# What a nanobody needs to hold a phage tail chaperone-like protein

The target is a phage tail assembly chaperone-like domain-containing protein from unclassified Pseudomonas; the sequence shown may be only one domain of it.

Target sequence: MPALVDVADQDDERAADEERYWRDTEIESIKWLRERHRDETEQAQKNTLTVDQYKELLAYIQTLRDWPQLEGFPGAEHRPVAPPWIAEHIRSGH

The site is mostly helical. One stretch offers Arg34, Glu35 and Arg38. Another runs from Tyr54 to Gln69, with Lys55, Leu58, Ala59, Gln62, Arg65 and Asp66 along it, and leads into a loop at Leu70 and Glu71. Charged groups therefore surround a small greasy patch.

The binder is a nanobody, numbered sequentially along the chain shown. Its three binding loops are CDR1, CDR2 and CDR3.

Starting binder: QVQLQESGGGLVQPGGSLRLSCAASGSIDDDTLMGWYRQDPGKGRELVALILGDGSAYYAGSVKGRFTISRDNAKNTVYLEMSSLKPEDTAVYYCNANDLDLDLGEERFWGQGTQVTVSS

This is the structural model for those sequences.
């Protein structure tokens, strides 16, 4: 057999790829919330998210972008945790 | 490319204060989200604070009320004012700069880090 890549190293690369895929999918699923907030603000409409929710959303999105460099990567149990209200907005069709 | 230089770290006793600075070279504008992270030895980085283009700020719960982030666009610099420091604040502190647009991909703008040590 050739000089082998450590099996643990292959598992780490696999987990890293999976976590980058999850991160990209998560961002894609929620970025519309940021876009809506910006559109509402520019159109002088009442924002659907509160100021605090918007700040939490931006912090979450930034943490997702940085996930490969954060503590716990690539362990799925250490994924950035979404603000609780995001699931409510997605489920209710907003 | 944006280059970032952190400074202001040091050794302080519990309850002490420090002010970190992050000077950016290159193009930083109001659309750039600036922030501070920290990293304990043997661990990954943890978000500490973010400052939005309008100057409003977000803080991690562990530092809220003790740390203040601010920016001076004329100096192209972001600050982290730290007070009531605790031993658990010991870490290397990194600043970053990122575009708010998700389409720009992964975070790429990090500083070299500055060590903060809170110990008697």

Structures and outcomes alike are computed, by a model that scores predicted interfaces; nothing here was measured. Each step is compared with the running best, which at first is the starting binder.

## Step 1: Trp in place of Tyr58

This step put tryptophan in place of Tyr58, in CDR2. The starting binder had no reliable predicted placement on the target, so the tyrosine's contacts cannot be stated.

The substitution was predicted to strengthen binding, and it was carried forward. Trp58 lay against the target's Lys55 and Ala59. Its larger aromatic surface probably covers more of this patch than tyrosine could.

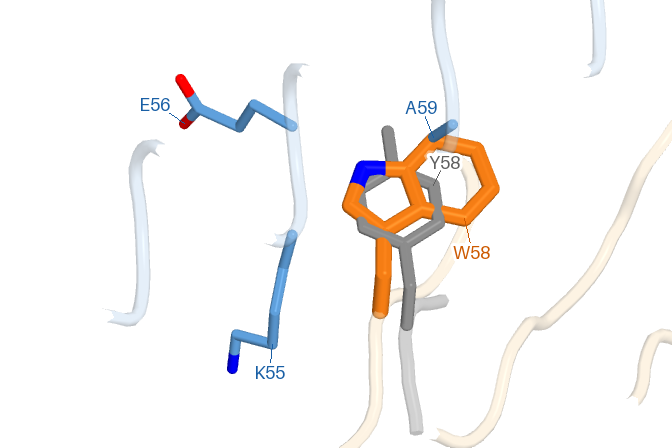
Close-up of tryptophan in place of Tyr58, with the old side chain in gray, the new one in orange and the target's Lys55, Glu56 and Ala59 in blue. In every panel, a dashed line is a polar contact in that particular model; the description keeps to bonds found in a majority of the models.

## Step 2: Val, Ile, His and Phe in place of Thr32, Ala57, Trp58 and Asn98

Here valine stood in place of Thr32 (CDR1), isoleucine in place of Ala57 and histidine in place of Trp58 (both CDR2), and phenylalanine in place of Asn98 (CDR3). Thr32 had no lasting contact. The backbone of Ala57 hydrogen-bonded to the target's Lys55, Trp58 covered Lys55 and Ala59, and Asn98 hydrogen-bonded to Gln62 and Arg65.

Together these were expected to hurt binding badly, and the running best stayed. The model could no longer place the binder reliably, so the new contacts are unknown. One likely factor is that phenylalanine's side chain cannot form the hydrogen bonds Asn98 made, but the four substitutions were not separated.

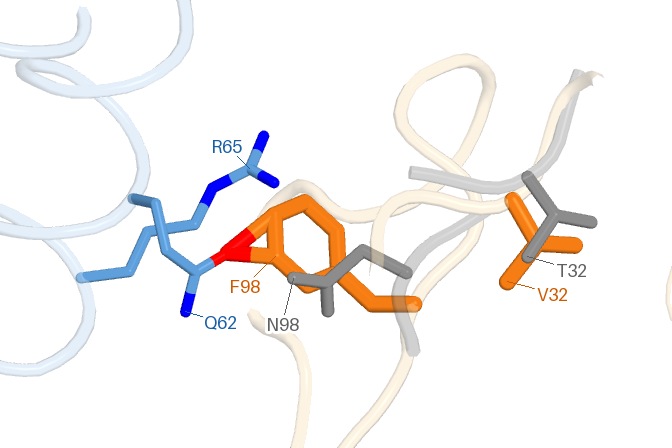
Close-up of phenylalanine in place of Asn98 and valine in place of Thr32, with the target's Gln62 and Arg65.

## Step 3: His in place of Arg108

Histidine was tried in place of Arg108, in CDR3. The arginine formed a salt bridge with the target's Asp66 but also sat close to Arg65, which carries the same charge.

Predicted binding hardly moved, and the substitution was not kept. His108 held a hydrogen bond to Asp66, while the binder's Tyr37 moved against Asp66 and its Asn96 bonded to Gln62. Losing some attraction to Asp66 may have been offset by less repulsion from Arg65.

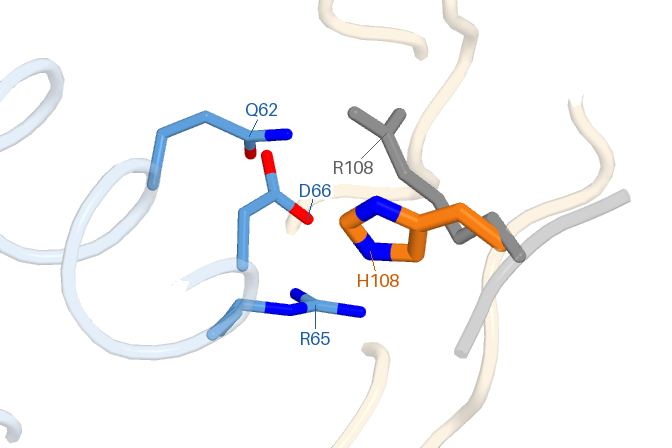
Close-up of histidine in place of Arg108, with the target's Gln62, Arg65 and Asp66.

## Step 4: Arg in place of Ser56

Arginine was placed at CDR2 position 56, in place of Ser56, which only grazed the target's Lys55.

This single substitution was predicted to weaken binding, so the running best stood. The binder's placement became unreliable, leaving no new contacts to read. Bringing a positive charge near Lys55 is a plausible cause.

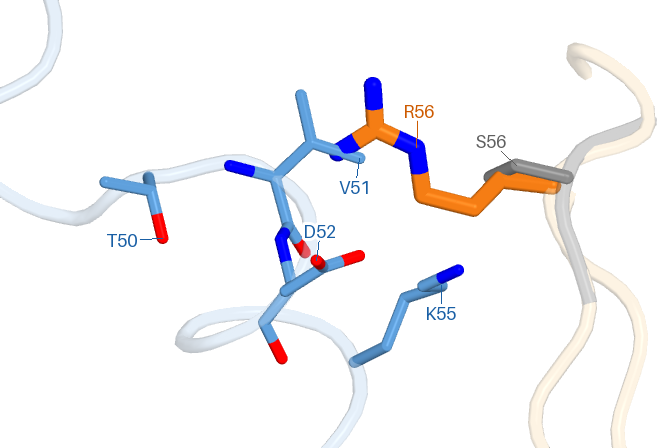
Close-up of arginine in place of Ser56, laid onto the earlier design's pose, with the target's Thr50, Val51, Asp52 and Lys55.

## Step 5: Phe, Lys, Phe and Lys in place of Leu50, Leu100, Leu104 and Arg108

Phenylalanine came in place of Leu50 (CDR2), and three CDR3 residues changed: lysine in place of Leu100, phenylalanine in place of Leu104 and lysine in place of Arg108. Leu50 had rested on the target's Ala59, Leu100 on Arg38, and Leu104 on Ile27 and Arg65. Arg108 paired with Asp66 beside the like-charged Arg65.

The set was predicted to leave binding about where it was, and was dropped. Phe50 spread over Lys55, Leu58 and Ala59. Lys100 stayed against Arg38 and its backbone bonded to Arg34 and Arg38. Phe104 kept only Ile27, and Lys108 held nothing lasting. Tyr37 gained Asp66, while the binder's Trp110 lost a hydrogen bond to Gln69. Gains and losses may simply have cancelled.

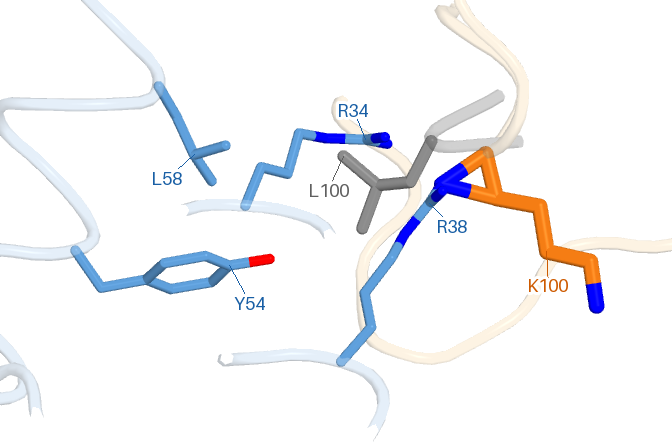
Close-up of lysine in place of Leu100, with the target's Arg34, Arg38, Tyr54 and Leu58.

## Step 6: Ile, Arg, Ala and Gln in place of Leu50, Leu52, Gly105 and Glu106

In CDR2, isoleucine took the place of Leu50 and arginine that of Leu52; in CDR3, alanine was put in place of Gly105 and glutamine in place of Glu106. Leu50 touched the target's Ala59, and Leu52 touched Tyr54 and Leu58. Gly105 had no steady partner, and Glu106 formed a salt bridge with Arg20.

The combination was predicted to diminish binding severely, and the running best was unchanged. No dependable placement remained. A charged arginine where Leu52 met greasy neighbors probably fits poorly, though its share of the loss is unknown.

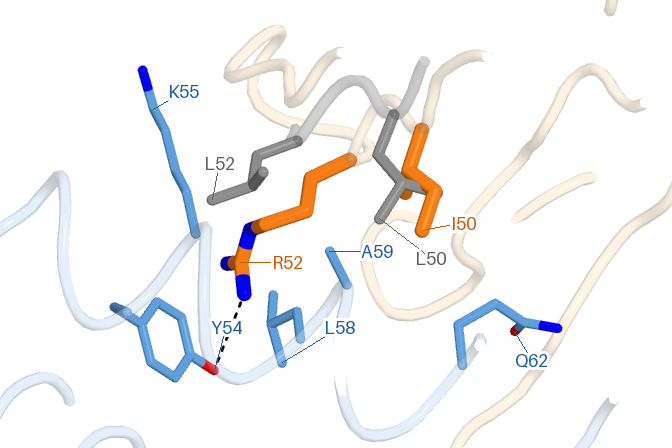
Close-up of arginine in place of Leu52 and isoleucine in place of Leu50, with the target's Tyr54, Lys55, Leu58, Ala59 and Gln62.

## Step 7: Asp, Phe, Pro and Leu in place of Ser56, Asp103, Leu104 and Glu107

Aspartate was set in place of Ser56 (CDR2), with phenylalanine in place of Asp103, proline in place of Leu104 and leucine in place of Glu107 (all CDR3). Ser56 and Asp103 made only slight contact with the target's Lys55 and Arg65. Leu104 rested on Ile27 and Arg65; Glu107 paired with Arg20 and lay against Gln69.

Little change in binding was predicted, and the running best was retained. Asp56 settled on Lys55, but Phe103 and Pro104 merely brushed Asp24 and Arg23, and Leu107 held nothing. Leu33 and Leu47 of the binder lost Leu58 and Ala59. Tyr37 gained Asp66, and a new salt bridge from the binder's Asp101 to Arg34 may have helped offset the losses.

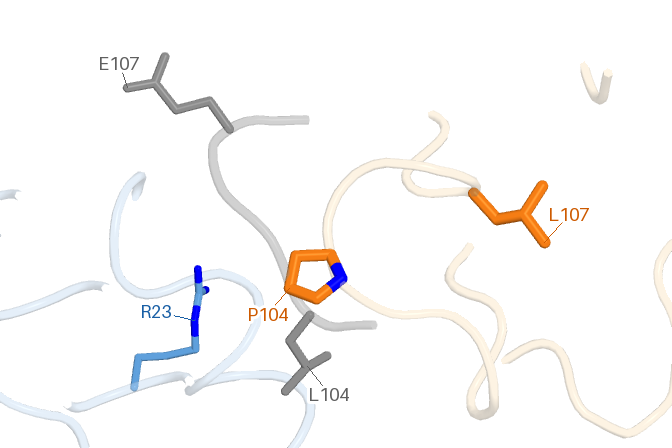
Close-up of proline in place of Leu104 and leucine in place of Glu107, with the old binder laid onto the new pose and the target's Arg23.

## Step 8: Ile, Val, Tyr and Leu in place of Leu33, Leu50, Leu52 and Arg108

Isoleucine was used in place of Leu33 (CDR1), valine in place of Leu50 and tyrosine in place of Leu52 (CDR2), and leucine in place of Arg108 (CDR3). The three leucines covered the target's Leu58, Ala59 and Tyr54 between them, while Arg108 paired with Asp66 near Arg65.

This set was expected to hurt binding badly, and none of it was kept. The placement was again unreliable. Reshaping three neighboring greasy contacts at once may have spoiled their fit, but the culprit cannot be singled out.

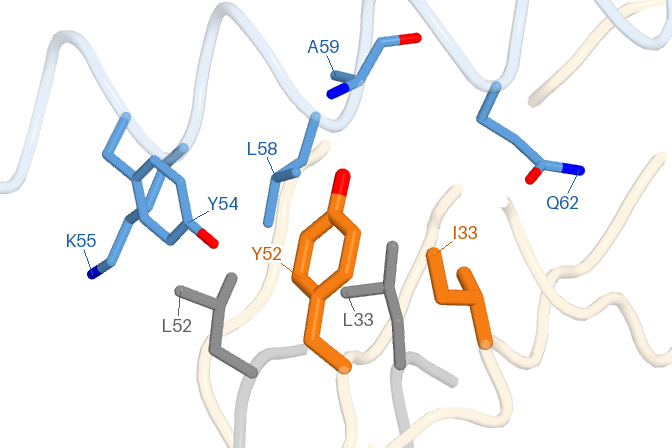
Close-up of tyrosine in place of Leu52 and isoleucine in place of Leu33, with the target's Tyr54, Lys55, Leu58, Ala59 and Gln62.

## Step 9: Thr, His, Gln and Ser in place of Ser56, Trp58, Asn98 and Glu106

CDR2 received threonine in place of Ser56 and histidine in place of Trp58; CDR3 received glutamine in place of Asn98 and serine in place of Glu106. Ser56 skimmed the target's Lys55, and Trp58 covered Lys55 and Ala59. Asn98 hydrogen-bonded to Gln62 and Arg65, and Glu106 paired with Arg20.

A large loss of binding was predicted, so the running best held. The model gave no trustworthy pose. Histidine offers less aromatic surface than tryptophan, a possible contributor here as in step 2, though neither step isolates it.

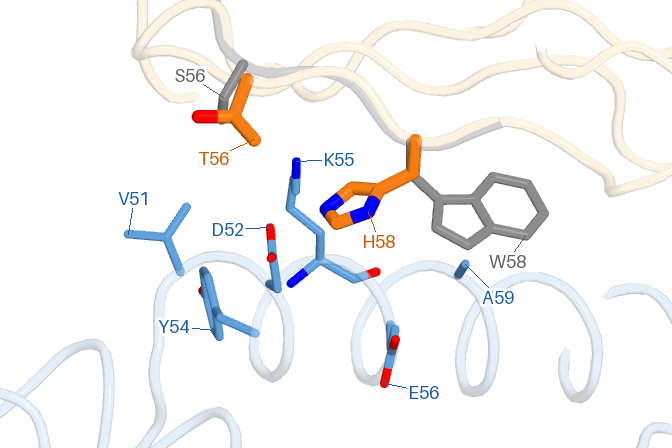
Close-up of histidine in place of Trp58 and threonine in place of Ser56, laid onto the earlier design's pose, with the target's Val51, Asp52, Tyr54, Lys55, Glu56 and Ala59.

## Step 10: Asn, Asn, Ile and Ile in place of Asp31, Ser56, Asp103 and Leu104

Asparagine appeared twice, in place of Asp31 (CDR1) and Ser56 (CDR2), and isoleucine twice, in place of Asp103 and Leu104 (CDR3). Asp31 had no steady contact. Ser56 and Asp103 touched the target's Lys55 and Arg65 lightly, and Leu104 lay on Ile27 and Arg65.

The four were predicted to boost binding, and all were carried forward. Asn31 hydrogen-bonded to Arg38, and Asn56 sat more fully on Lys55. Ile103 and Ile104 kept the old contacts. Arg45 of the binder joined Glu71 backbone to backbone, while Leu47 left Gln62. The new bond from Asn31 may have contributed, but the gain belongs to the set.

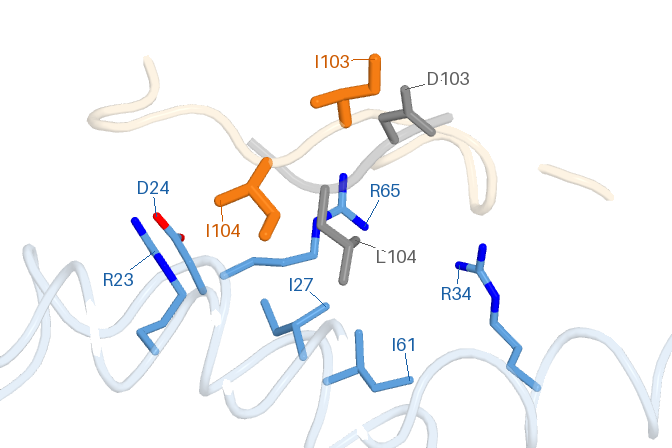
Close-up of isoleucine in place of Leu104 and Asp103, with the target's Arg23, Asp24, Ile27, Arg34, Ile61 and Arg65.

## Step 11: Phe, His, Asp and Leu in place of Trp58, Asn98, Ile103 and Ile104

Phenylalanine was tested in place of Trp58 (CDR2), alongside histidine in place of Asn98, aspartate in place of Ile103 and leucine in place of Ile104 (CDR3). Trp58 covered the target's Lys55, Glu56 and Ala59. Asn98 bonded to Gln62 and lay on Arg65, Ile103 grazed Arg65, and Ile104 rested on Ile27 and Arg65.

Binding was predicted to weaken, and the substitutions were left behind. Phe58 kept only Ala59, a loss that its smaller ring may explain. His98 bonded to Arg65, and Leu104 barely reached it. Asp103 gained salt bridges with Lys31, Arg34 and Arg65, yet these did not rescue the set. Nor did new contacts from Tyr37 and Trp110 to Asp66 and from Glu106 to Pro68; Glu107 lost Arg20.

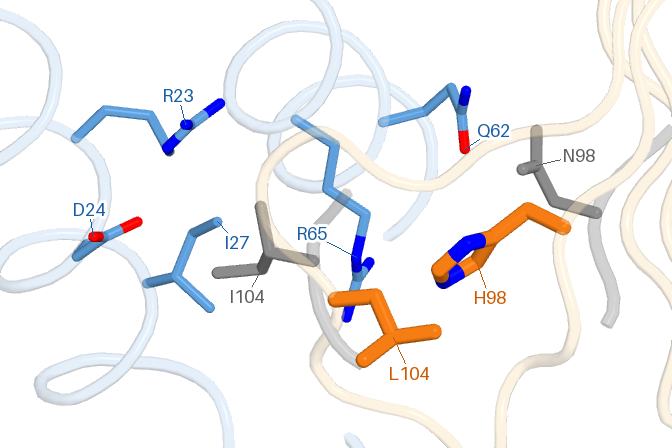
Close-up of leucine in place of Ile104 and histidine in place of Asn98, with the target's Arg23, Asp24, Ile27, Gln62 and Arg65.

## Step 12: Thr in place of Asn98

Threonine alone was substituted in place of Asn98, in CDR3, which hydrogen-bonded to the target's Gln62 and rested on Arg65.

It was predicted to strengthen binding and joined the running best. Thr98 bonded to both Gln62 and Arg65 and lay against Gln62. Arg108 moved onto Arg65, while Arg45 and Glu107 lost their links to Glu71 and Arg20. A small side chain that can still hydrogen-bond seems to suit this spot.

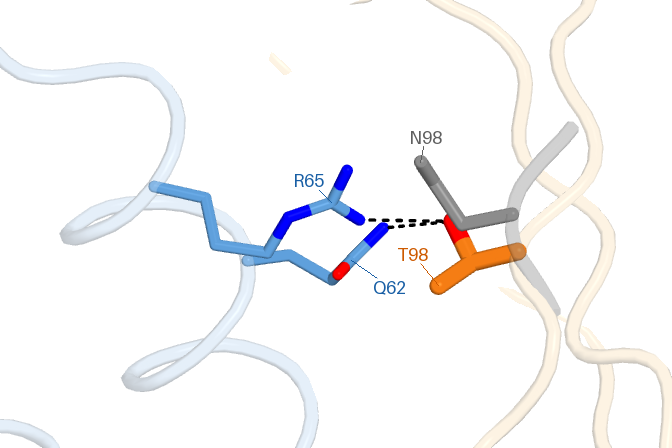
Close-up of threonine in place of Asn98, with the target's Gln62 and Arg65.

## Step 13: Gln in place of Arg108

Glutamine was tried in place of Arg108 in CDR3. The arginine paired with the target's Asp66 while lying against the like-charged Arg65.

The predicted effect was negligible, and Arg108 stayed. Gln108 still lay on Arg65, and Ile104 reached Arg34. Asn31 lost its bond to Arg38, but Asp101 no longer crowded Glu35, another acid. As in step 3, reduced attraction and reduced repulsion may have balanced.

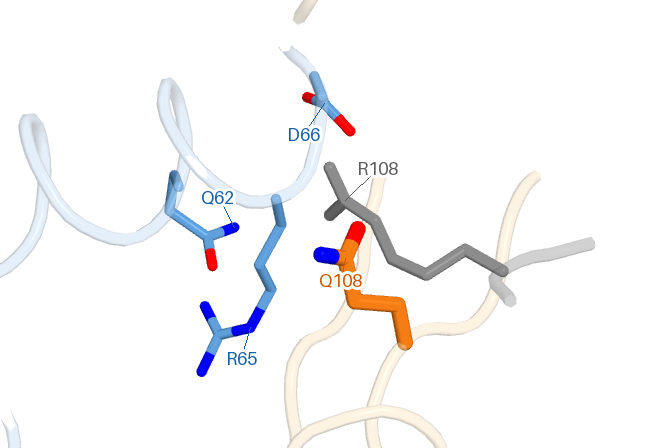
Close-up of glutamine in place of Arg108, with the old binder laid onto the new pose and the target's Gln62, Arg65 and Asp66.

## Step 14: Pro in place of Leu33

Proline took the place of Leu33, the CDR1 residue resting on the target's Leu58 and Gln62.

This one substitution was expected to hurt binding badly, and it was rejected. Pro33 kept Leu58 but lost Gln62. Asn31 lost Arg38, Leu50 lost Gln62 and Leu52 lost Leu58; Ile104's new contact with Asp24 was little compensation. Proline is smaller than leucine and stiffens the backbone, which may have disturbed the surroundings.

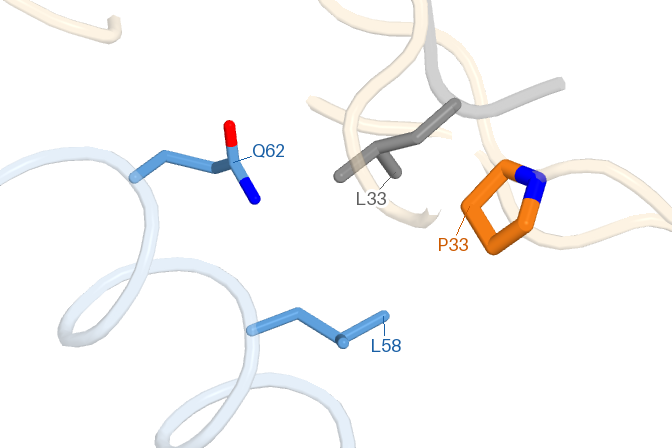
Close-up of proline in place of Leu33, with the target's Leu58 and Gln62.

## Step 15: Pro, Glu, Asn and Tyr in place of Asn31, Asn56, Thr98 and Leu100

Proline was placed in CDR1 in place of Asn31, glutamate in CDR2 in place of Asn56, and, in CDR3, asparagine in place of Thr98 and tyrosine in place of Leu100. Asn31 bonded to the target's Arg38, and Asn56 skimmed Val51 and Lys55. Thr98 bonded to Gln62 and Arg65, and the backbone of Leu100 bonded to Arg34.

The set was predicted to weaken binding, leaving the running best in place. Glu56 gained a salt bridge with Lys55, and Tyr100 kept the backbone bond and lay on Arg34. But Pro31 touched nothing lasting, Asn98 bonded only to Arg65, and Leu33 lost Leu58. Proline's side chain cannot replace the hydrogen bond from Asn31, which may be part of the cost.

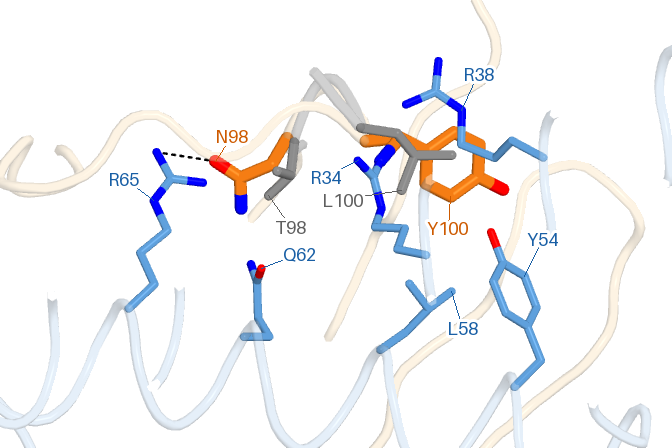
Close-up of tyrosine in place of Leu100 and asparagine in place of Thr98, with the target's Arg34, Arg38, Tyr54, Leu58, Gln62 and Arg65.

## Step 16: Ser, Pro, Asp and Gln in place of Asn56, Leu102, Glu106 and Arg108

Serine returned in place of Asn56 (CDR2). In CDR3, proline came in place of Leu102, aspartate in place of Glu106 and glutamine in place of Arg108. Asn56 and Glu106 made only light contact, with the target's Val51 and Lys55 and with Arg65. Leu102 lay on Arg65, and Arg108 paired with Asp66 beside Arg65.

A large gain in binding was predicted, and all four were carried forward. Asp106 formed salt bridges with Arg34 and Arg65, a sensible match of opposite charges and perhaps a main contributor. Pro102 moved onto Glu35, while Ser56 and Gln108 touched lightly. Arg45 paired with Asp66 and lay on Gln69, and Leu50 reached Leu58. Asp101 lost its salt bridge with Arg38 but also its crowding of Glu35, and the Leu100 backbone let go of Arg34. Gln108 alone had changed little in step 13; the other three were never separated.

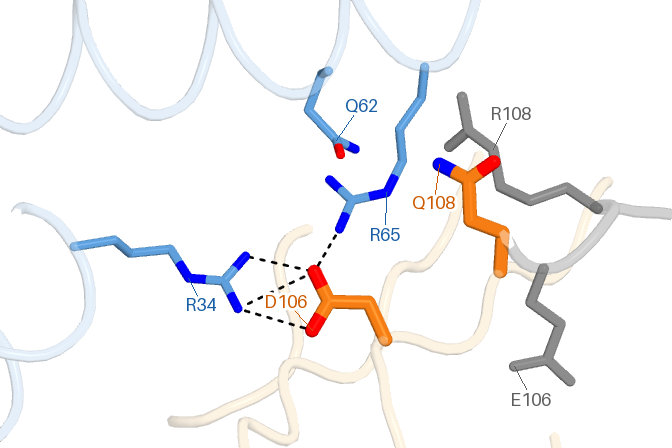
Close-up of glutamine in place of Arg108 and aspartate in place of Glu106, with the old binder laid onto the new pose and the target's Arg34, Gln62 and Arg65.

## Step 17: Arg, Thr, Gly and Ser in place of Leu50, Trp58, Thr98 and Pro102

Arginine stood in place of Leu50 and threonine in place of Trp58 (CDR2), with glycine in place of Thr98 and serine in place of Pro102 (CDR3). Leu50 covered the target's Leu58, Ala59 and Gln62, and Trp58 covered Lys55 and Ala59. Thr98 bonded to Gln62, and Pro102 lay on Glu35.

The combination was predicted to diminish binding severely and was discarded. The whole binder shifted. Arg50 paired with Asp66 and bonded to Thr63 and the backbone of Ala59, and the backbone of Ser102 bonded to Arg34 and Arg65. Against that, Thr58 held nothing, Gly98 only brushed Gln62, Asn31 lost Arg38 and Arg45 lost its salt bridge with Asp66. Threonine is probably too small to replace Trp58's broad contact.

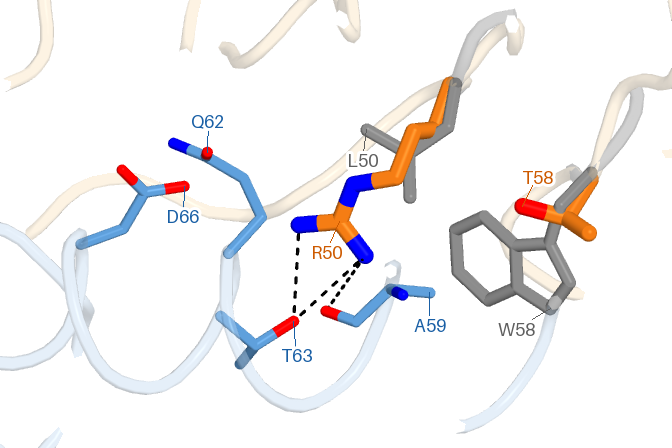
Close-up of arginine in place of Leu50 and threonine in place of Trp58, with the old binder laid onto the new pose and the target's Ala59, Gln62, Thr63 and Asp66.

## Step 18: His, Gly, Thr and Asn in place of Leu50, Ser56, Ala57 and Trp58

All four substitutions fell in CDR2: histidine in place of Leu50, glycine in place of Ser56, threonine in place of Ala57 and asparagine in place of Trp58. Leu50 covered the target's Leu58, Ala59 and Gln62, and Trp58 covered Lys55 and Ala59. Ser56 grazed Lys55, to which the Ala57 backbone hydrogen-bonded.

They were expected to hurt binding badly, and the running best stood. No reliable placement survived. Swapping two greasy side chains for polar ones probably weakened the contact with Leu58 and Ala59, though the set does not show which mattered more.

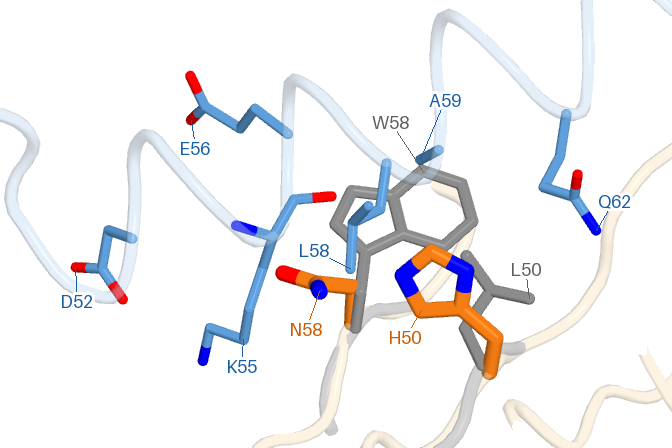
Close-up of histidine in place of Leu50 and asparagine in place of Trp58, laid onto the earlier design's pose, with the target's Asp52, Lys55, Glu56, Leu58, Ala59 and Gln62.

## The best design

The overall best was the design from step 16, predicted to bind far better than the starting binder and placed with confidence on the target. It differs from the start at Asn31, Trp58, Thr98, Pro102, Ile103, Ile104, Asp106 and Gln108.

Final binder: QVQLQESGGGLVQPGGSLRLSCAASGSIDDNTLMGWYRQDPGKGRELVALILGDGSAWYAGSVKGRFTISRDNAKNTVYLEMSSLKPEDTAVYYCNATDLDPIIGDEQFWGQGTQVTVSS

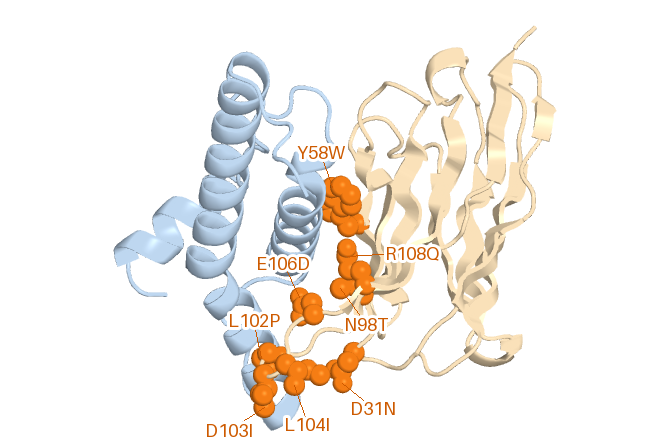
The whole final complex, with the target in pale blue, the binder in pale orange and the side chains that differ from the start as orange spheres.

## What this target wants from a binder

The predictions favor a greasy center built on CDR2. Trp58 covers Lys55 and Ala59, and every replacement tried for it came in a set that lost ground, so a large aromatic looks best there. Leu33, Leu50 and Leu52 surround Leu58. Proline at 33 was costly by itself; at 50, only phenylalanine appeared in a set that held level, while charged, polar or branched replacements came in sets that fell far. Both sets that changed Leu52 also fell far.

Around that center, the predictions favor matching the target's charges and polar groups. Position 98 wants a small side chain that can hydrogen-bond to Gln62, and threonine beat asparagine in a direct comparison. Position 106 seems to want aspartate, facing Arg34 and Arg65, and position 31 asparagine, facing Arg38, though both arrived in company. Framework Arg45 adds a salt bridge with Asp66.

Two cautions follow. Arginine at position 56, close to Lys55, was predicted to hurt by itself. And a salt bridge is not automatically worth keeping: Arg108 paired with Asp66 but crowded Arg65, and histidine or glutamine did about as well there. New charged contacts also failed to rescue sets that gave up the Trp58 surface, so the predictions favor securing that surface first and tuning charges afterward.